The target is a periplasmic heavy metal sensor from Chitinophagaceae, possibly one domain of it, and the binder is an 89-residue minibinder.

Target: MGFFQKLLGGNKGGGKMADLLQTLITDLNLDQNQVAKLKEAFQSFKQQRQSIKSTGGDRSQIQQARAQMTQQMMGFLNDQQKQIFAANAAKYDGILHQE
Starting binder: SSAKERLLRRADDLIERIERKRRAAPEPNPKLDRTYRAARSFRQKLFEFPDAAESPLVVAQMDLYLDMLDDAIEGADDDDEDDLAAFLA

Predicted structure:
């Protein structure tokens, strides 16, 4: 278990997205540049979501913005990381459906 | 370190924002309370692991985590869990 996991791993108060992103950083062993690109992708998603909500957009527009964040992430992952992501899709989906 | 001080300031800013929202709220908000505990825990962990902020990789991870807490504060009054389900689709 990496140092970051020990630092924040017992802390579930950041929500499902925080839990998912922390799990992905650990599972995929993201390097510093990839973490920075993930942060950029998340910030872009936040701006899109805010814009969609302020203009009265619907769920499908938010789903498209989230799919765009996933595609941005795939763009900076190597082949091994993509394989790990695909192999653990059920685990990541499970994090998103927690109450 | 200047990274540690910056991260502490970010955490303190989040904590203060949450405290203001909690005082203004007519009822307890479980999502906001979870985020509050997370922000306070993050702040405490910076003291428990004083060398964490010397690693640029760890600083980047902590900055992303604080970005996610920031987003959770903004969405505490919303039911945005359905929005998260499309991430893996």
């Amino acid at each position: 278990m990496g140092f970051f996991q020990k630092l924040l791993g017992g802390n579930k108060g950041g929500g499902k997205m925080a839990d998912l992103l922390q799990t992905l950083i650990t599972d995929l062993n993201l390097d510093q540049n990839q973490v920075a690109k993930l942060k950029e992708a998340f910030q872009s998603f936040k701006q899109q979501r805010q814009s969609i909500k302020s203009t009265g957009g619907d769920r499908s527009q938010i789903q498209q913005a989230r799919a765009q964040m996933t595609q941005q992430m795939m763009g900076f992952l190597n082949d091994q990381q993509k394989q790990i992501f695909a192999a653990n899709a059920a685990k990541y989906d499970g994090i998103l459906h927690q109450e | 370190s200047s990274a540690k001080e910056r991260l502490l300031r970010r955490a303190d800013d989040l904590i203060e924002r949450i405290e203001r929202k909690r005082r203004a709220a007519p009822e307890p908000n479980p999502k906001l309370d979870r985020t509050y505990r997370a922000a306070r825990s993050f702040r405490q962990k910076l003291f428990e692991f004083p060398d964490a902020a010397e690693s640029p990789l760890v600083v980047a991870q902590m900055d992303l985590y604080l970005d996610m807490l920031d987003d959770a504060i903004e969405g505490a009054d919303d039911d945005d869990e359905d929005d998260l389900a499309a991430f893996l689709a």

No lab measurements went into any of this: the structures and the binding outcomes below are all computed predictions.

The first round paired two edits to the starting design, Ala38 to Ser on helix 2 and Met62 to Leu on helix 3. Ala38 lay against the target's Gly13, with its backbone hydrogen-bonded to Asn11, and Met62 sat against the target's Leu7. By the model, the double edit was about as likely to bind as the template, so the starting design stayed in place. The Ser38 side chain hydrogen-bonded to the backbone of the target's Lys12, while Leu62 touched Phe4 as well as Leu7. Both edits were small, and Met to Leu keeps a greasy side chain, which may be why little changed.

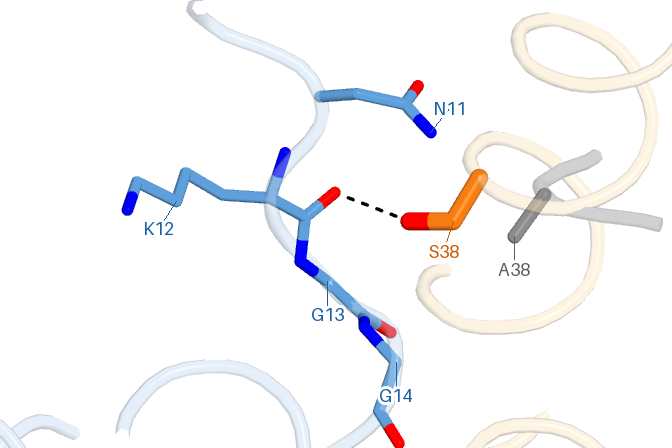
Ala38 to Ser, with the old side chain in gray, the new one in orange and the target's Asn11, Lys12, Gly13 and Gly14 in blue. Throughout, dashed lines are the polar contacts of just the one model drawn; the description keeps to bonds found in a majority of the models.

Next came Ala60 to Met and Leu64 to Tyr, both on helix 3. Ala60 sat against the target's Val35, and Leu64 against Leu38, Lys39 and Phe42. This pair was far less likely to bind, by the model, and the template was kept. The model no longer settled on a reliable placement, so the new contacts can't be read. Both new side chains are bulkier, and a lack of room is a plausible cause, though the pair doesn't show which edit mattered.

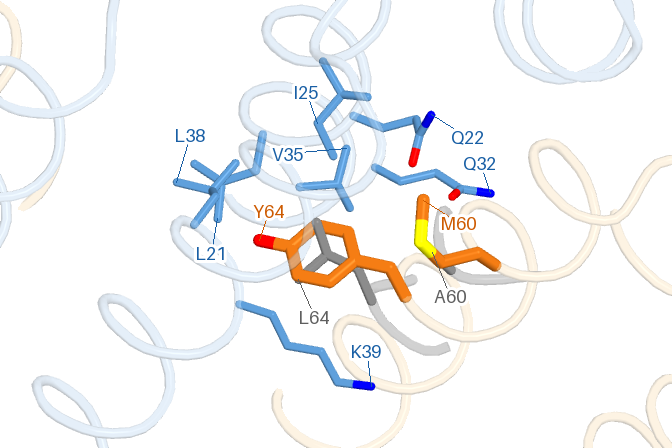
Leu64 to Tyr and Ala60 to Met, near the target's Leu21, Gln22, Ile25, Gln32, Val35, Leu38 and Lys39.

The third round changed Ser41 to Arg on helix 2 and Val58 to Glu on helix 3. Ser41 only grazed the target's Asn11, and Val58 rested on Phe3. With both edits the binder was more likely to bind, by the model, and it became the new template. Arg41 now lay along Leu7, Gly10 and Asn11, while Glu58 hardly met Phe3. The longer reach of Arg41 probably helped, but the two edits were never separated.

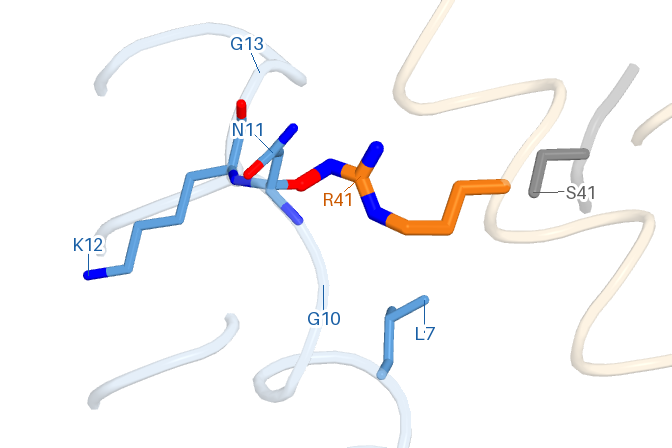
Ser41 to Arg, near the target's Leu7, Gly10, Asn11, Lys12 and Gly13.

On that new template, Asp83 to Asn and Leu88 to Ile were tried together in the C-terminal loop. Asp83 touched the target's Gln63, and Leu88 touched Asp93. The result was less likely to bind, by the model, and was dropped. Neither new side chain kept a lasting contact with the target. Asn is close to Asp in size but lacks its negative charge, which may have counted near a target surface that carries arginines.

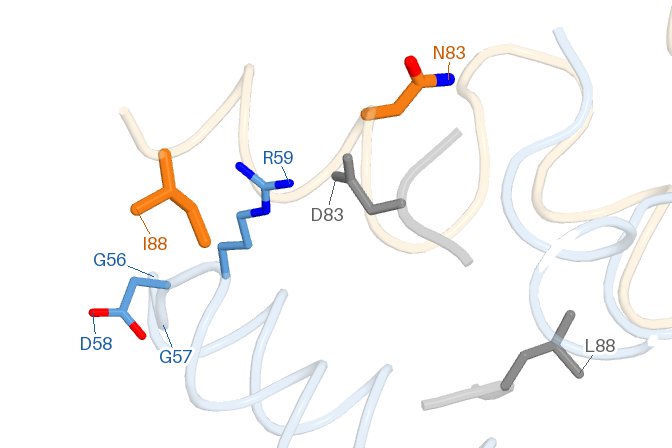
Leu88 to Ile and Asp83 to Asn, with the old binder laid onto the new pose, near the target's Gly56, Gly57, Asp58 and Arg59.

Ala38 to Ser then returned, this time alongside Leu88 to Ile. In the current template Ala38 only skimmed the target's Gly13 and Gly14, and Leu88 still met Asp93. The model again called the variant less likely to bind, so the template stood. Yet the Ser38 side chain gained a hydrogen bond to the backbone of Gly13, and Ile88 touched both Tyr92 and Asp93. These local contacts don't explain the drop.

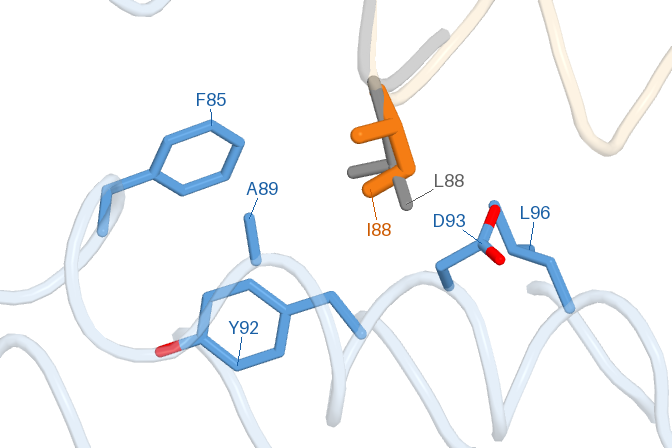
Leu88 to Ile, near the target's Phe85, Ala89, Tyr92, Asp93 and Leu96.

Round six took Pro56 to Tyr and Tyr65 to Asp, both on helix 3. Pro56 had only a glancing contact with the target's Gln32, while Tyr65 was set among Phe4, Leu7 and Ala18. Binding became far less likely, by the model, and the template didn't change. No dependable placement came out, so there are no new contacts to describe. A negative charge in place of an aromatic ring is a poor match for those greasy neighbors, which makes Asp65 a reasonable suspect.

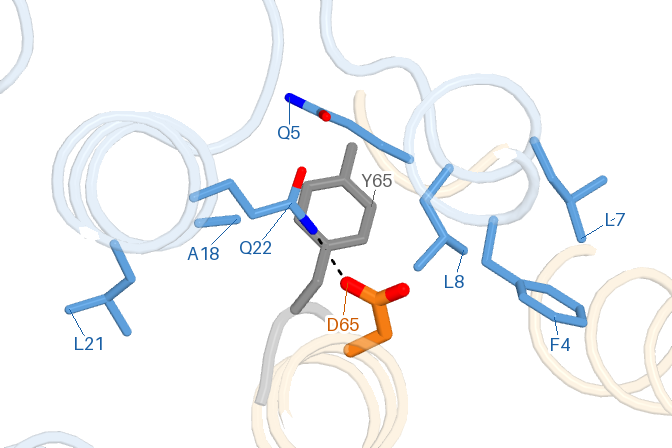
Tyr65 to Asp, near the target's Phe4, Gln5, Leu7, Leu8, Ala18, Leu21 and Gln22.

The following round reversed the charge at Arg41, to Glu, and changed Leu84 to Tyr in the C-terminal loop. Arg41 lay along the target's Leu7, Gly10 and Asn11, and Leu84 against Leu96. The pair was less likely to bind, by the model, and the template was retained. Glu41 kept only Asn11, and Tyr84 moved to Ile62. Glu is shorter than Arg, so lost reach at position 41 may be part of the cost.

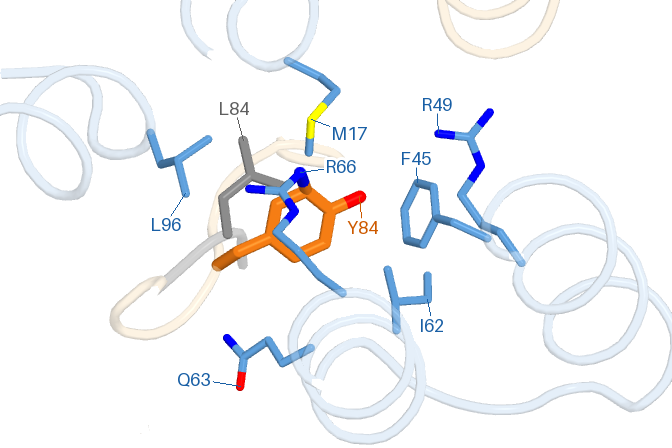
Leu84 to Tyr, near the target's Met17, Phe45, Arg49, Ile62, Gln63, Arg66 and Leu96.

Phe42 to Met on helix 2 was then combined with Gln61 to Glu on helix 3. Phe42 touched the target's Phe3 and Leu7, and Gln61 touched Phe4 and Ile25. The model made this version far less likely to bind, and it wasn't carried forward. Met42 kept Phe3 but lost Leu7. Glu61 picked up more contacts, including side-chain hydrogen bonds to the backbone of Phe3 and Phe4, so contacts alone don't account for such a large fall.

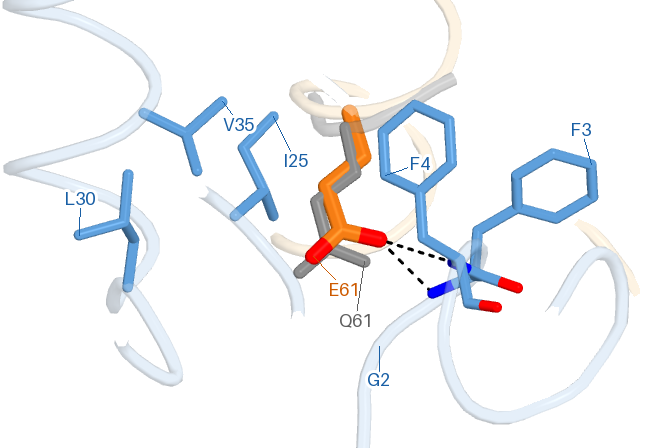
Gln61 to Glu, near the target's Gly2, Phe3, Phe4, Ile25, Leu30 and Val35.

Round nine had two helix 2 edits, Arg34 to Tyr and Phe42 to Ile. Arg34 lay on the target's Gly13 and formed a salt bridge with Glu99, while Phe42 still held Phe3 and Leu7. The double edit was far less likely to bind, by the model, leaving the template as it was. Its placement was too uncertain to list new contacts. Tyr can't replace the positive charge that paired with Glu99, and Ile lacks the ring of Phe, so either edit could have hurt.

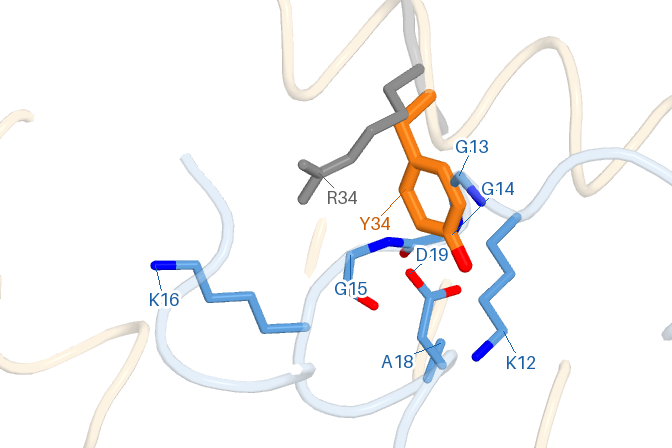
Arg34 to Tyr, with the variant laid onto the earlier design's pose, near the target's Lys12, Gly13, Gly14, Gly15, Lys16, Ala18 and Asp19.

Two side chains were enlarged next: Leu69 to Phe on helix 3 and Ala86 to Leu in the C-terminal loop. Leu69 sat on the target's Gly14, and Ala86 on Gln63. By the model the result was far less likely to bind, and the template held. Phe69 stayed on Gly14, while Leu86 shifted to Ala67. Added bulk may have fitted poorly at one or both sites, though the contacts don't show a clash.

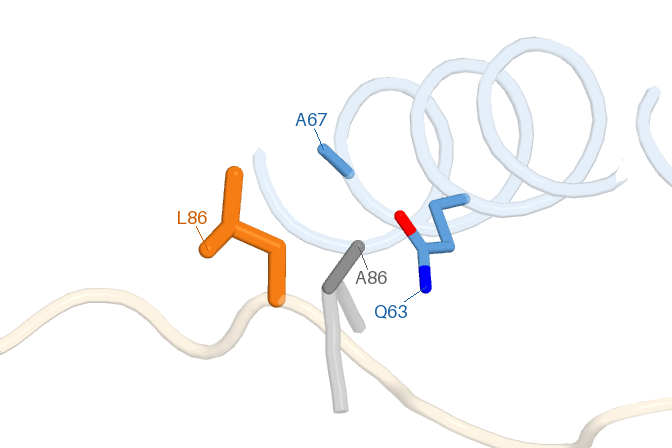
Ala86 to Leu, near the target's Gln63 and Ala67.

Leu46 to Tyr, on helix 2, came with Phe49 to Ile in the loop after it. Leu46 touched the target's Phe3, and Phe49 touched Lys6. This combination was less likely to bind, by the model, and the template remained. Tyr46 reached Phe3 and Leu7, and Ile49 turned to Phe3. Greasy contact was kept or even extended, so the contact changes give no clear reason for the loss.

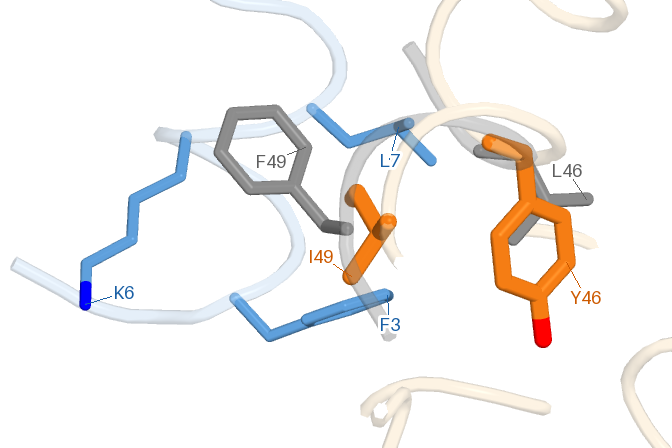
Phe49 to Ile and Leu46 to Tyr, near the target's Phe3, Lys6 and Leu7.

Round twelve tested Met68 to Leu on helix 3 and Glu81 to Trp in the C-terminal loop. Met68 sat among the target's Ala18, Leu21 and Phe42, and Glu81 just brushed Lys16. The model saw no real difference in how likely it was to bind, so the template wasn't replaced. Leu68 kept all three neighbors, as expected from one greasy side chain standing in for another. Trp81 leaned on Arg49 and Lys53, with no visible net benefit.

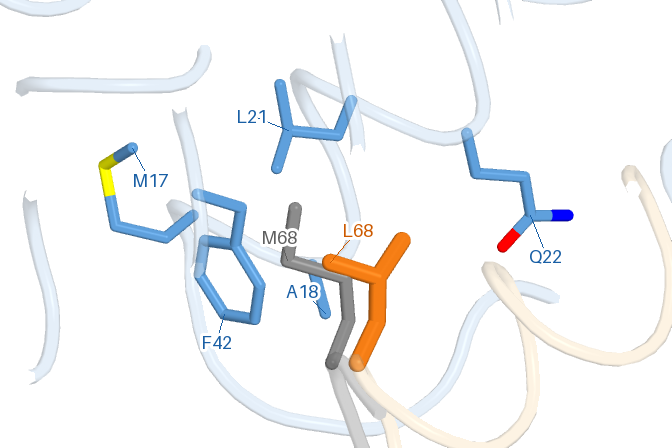
Met68 to Leu, near the target's Met17, Ala18, Leu21, Gln22 and Phe42.

Charge was the theme of the next pair, Arg34 to Asp on helix 2 and Asp71 to Gln on helix 3. Arg34 touched the target's Gly13 and paired with Glu99; Asp71 touched Phe42 and Lys46 and paired with Arg49. The variant was far less likely to bind, by the model, and the template stayed. Asp34 still met Gly13, and Gln71 still met Phe42 and Lys46, but both salt bridges were gone. That shared loss is the likeliest reason.

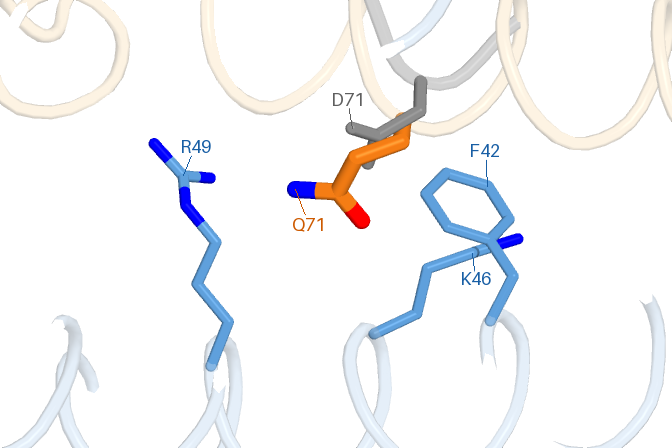
Asp71 to Gln, near the target's Phe42, Lys46 and Arg49.

Tyr65 to Arg on helix 3 was then tried with Phe87 to Ile in the C-terminal loop. Tyr65 touched the target's Phe4, Leu7 and Ala18. Phe87 touched Leu20, Arg66, Met69 and Leu96, with its backbone hydrogen-bonded to Thr70. Binding was again far less likely, by the model, and the template survived. No trustworthy placement emerged. A positive charge probably suits the greasy patch around position 65 badly, though losing the Phe87 ring may also have mattered.

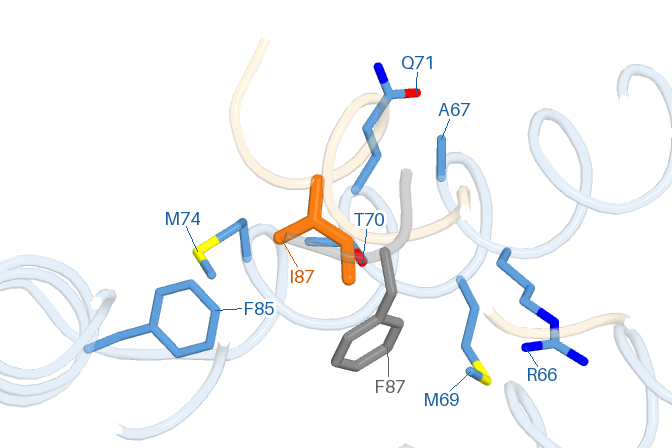
Phe87 to Ile, with the variant laid onto the earlier design's pose, near the target's Arg66, Ala67, Met69, Thr70, Gln71, Met74 and Phe85.

Lys45 to Ile on helix 2 went in with Leu88 to Pro near the C-terminus. Lys45 lay against the target's Phe3 and Leu7, and Leu88 against Asp93. The pair was more likely to bind, by the model, and became the new template. Ile45 touched Phe3, Lys6 and Leu7, while Pro88 had no steady contact. A greasy side chain suits Phe3 and Leu7 better than a charged one, so Ile45 may have driven the gain, but Pro88 can't be ruled out.

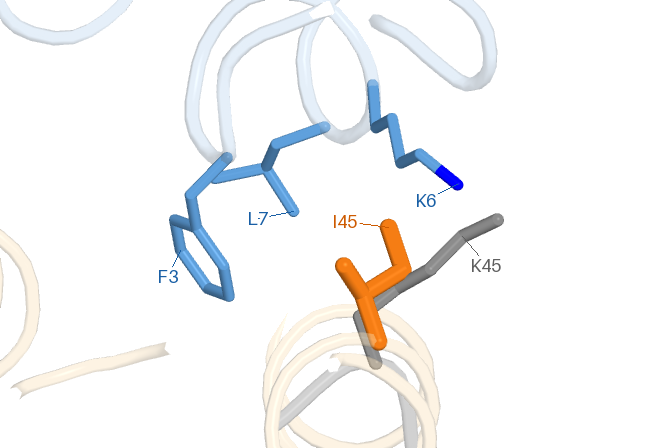
Lys45 to Ile, near the target's Phe3, Lys6 and Leu7.

With that template, Pro56 to Gly on helix 3 was paired with Asp83 to Glu in the C-terminal loop. Pro56 hardly met the target's Gln32, and Asp83 touched Gln63 and hydrogen-bonded to it through its backbone. The variant was about equally likely to bind, by the model, so nothing was carried forward. Gly56 was just as marginal, and Glu83 made only slight contact with Arg59. Glu keeps the negative charge of Asp, which may be why the swap was tolerated.

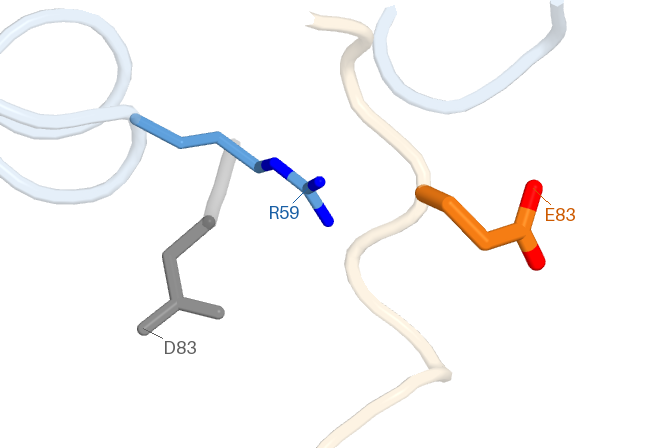
Asp83 to Glu, with the old binder laid onto the new pose, near the target's Arg59.

Leu84 to Tyr came back, now with Ala86 to Gly, both in the C-terminal loop. Leu84 touched the target's Leu96 and His97, and Ala86 had no steady contact. Predicted binding was essentially level with the template, which was kept. Tyr84 only grazed His97, and Gly86 skimmed Gln63, Arg66 and Leu96. Binding, as modelled, doesn't seem to lean heavily on the exact contacts here.

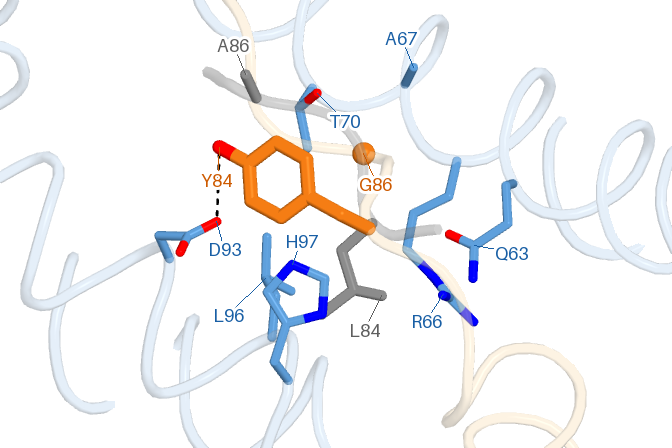
Leu84 to Tyr and Ala86 to Gly, near the target's Gln63, Arg66, Ala67, Thr70, Asp93, Leu96 and His97.

The best design overall was therefore the template from the Lys45 to Ile and Leu88 to Pro round, which also carries Arg41 and Glu58. The model rated it far more likely to bind than the starting design.

Final binder: SSAKERLLRRADDLIERIERKRRAAPEPNPKLDRTYRAARRFRQILFEFPDAAESPLEVAQMDLYLDMLDDAIEGADDDDEDDLAAFPA

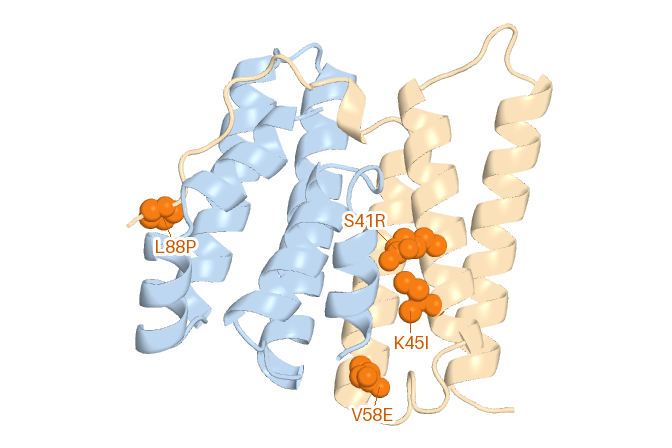
The whole final complex, with the target in pale blue, the binder in pale orange and the side chains that differ from the start as orange spheres.

For this target, the predictions favor a greasy, partly aromatic core on binder helices 2 and 3. Phe42 and Ile45 meet the target's Phe3 and Leu7, and Tyr65 sits by Phe4, Leu7 and Ala18. Keep Phe at 42, since the pairs containing Met or Ile there both fell sharply, and keep charge away from 65, where the pairs with Asp and Arg did the same. Leu64 and Ala60 are best left alone, because enlarging them together was very costly.

Around that core, the predictions favor a long Arg at 41, reaching the target's Leu7 and Gly10, and charges that match their partners. Asp71 pairs with the target's Arg49. Arg34 is worth keeping too, although its salt bridge with Glu99 is absent from the final model. A negative charge at 83 looks safer than a neutral Asn. Avoid extra bulk at 69 and 86 together, and be wary of Ile at 88, which was in two losing pairs. Met68 tolerated Leu, and Pro56 tolerated Gly, each in a pair that changed little. Nearly all of these lessons come from paired edits, so testing the edits singly would be the natural next step.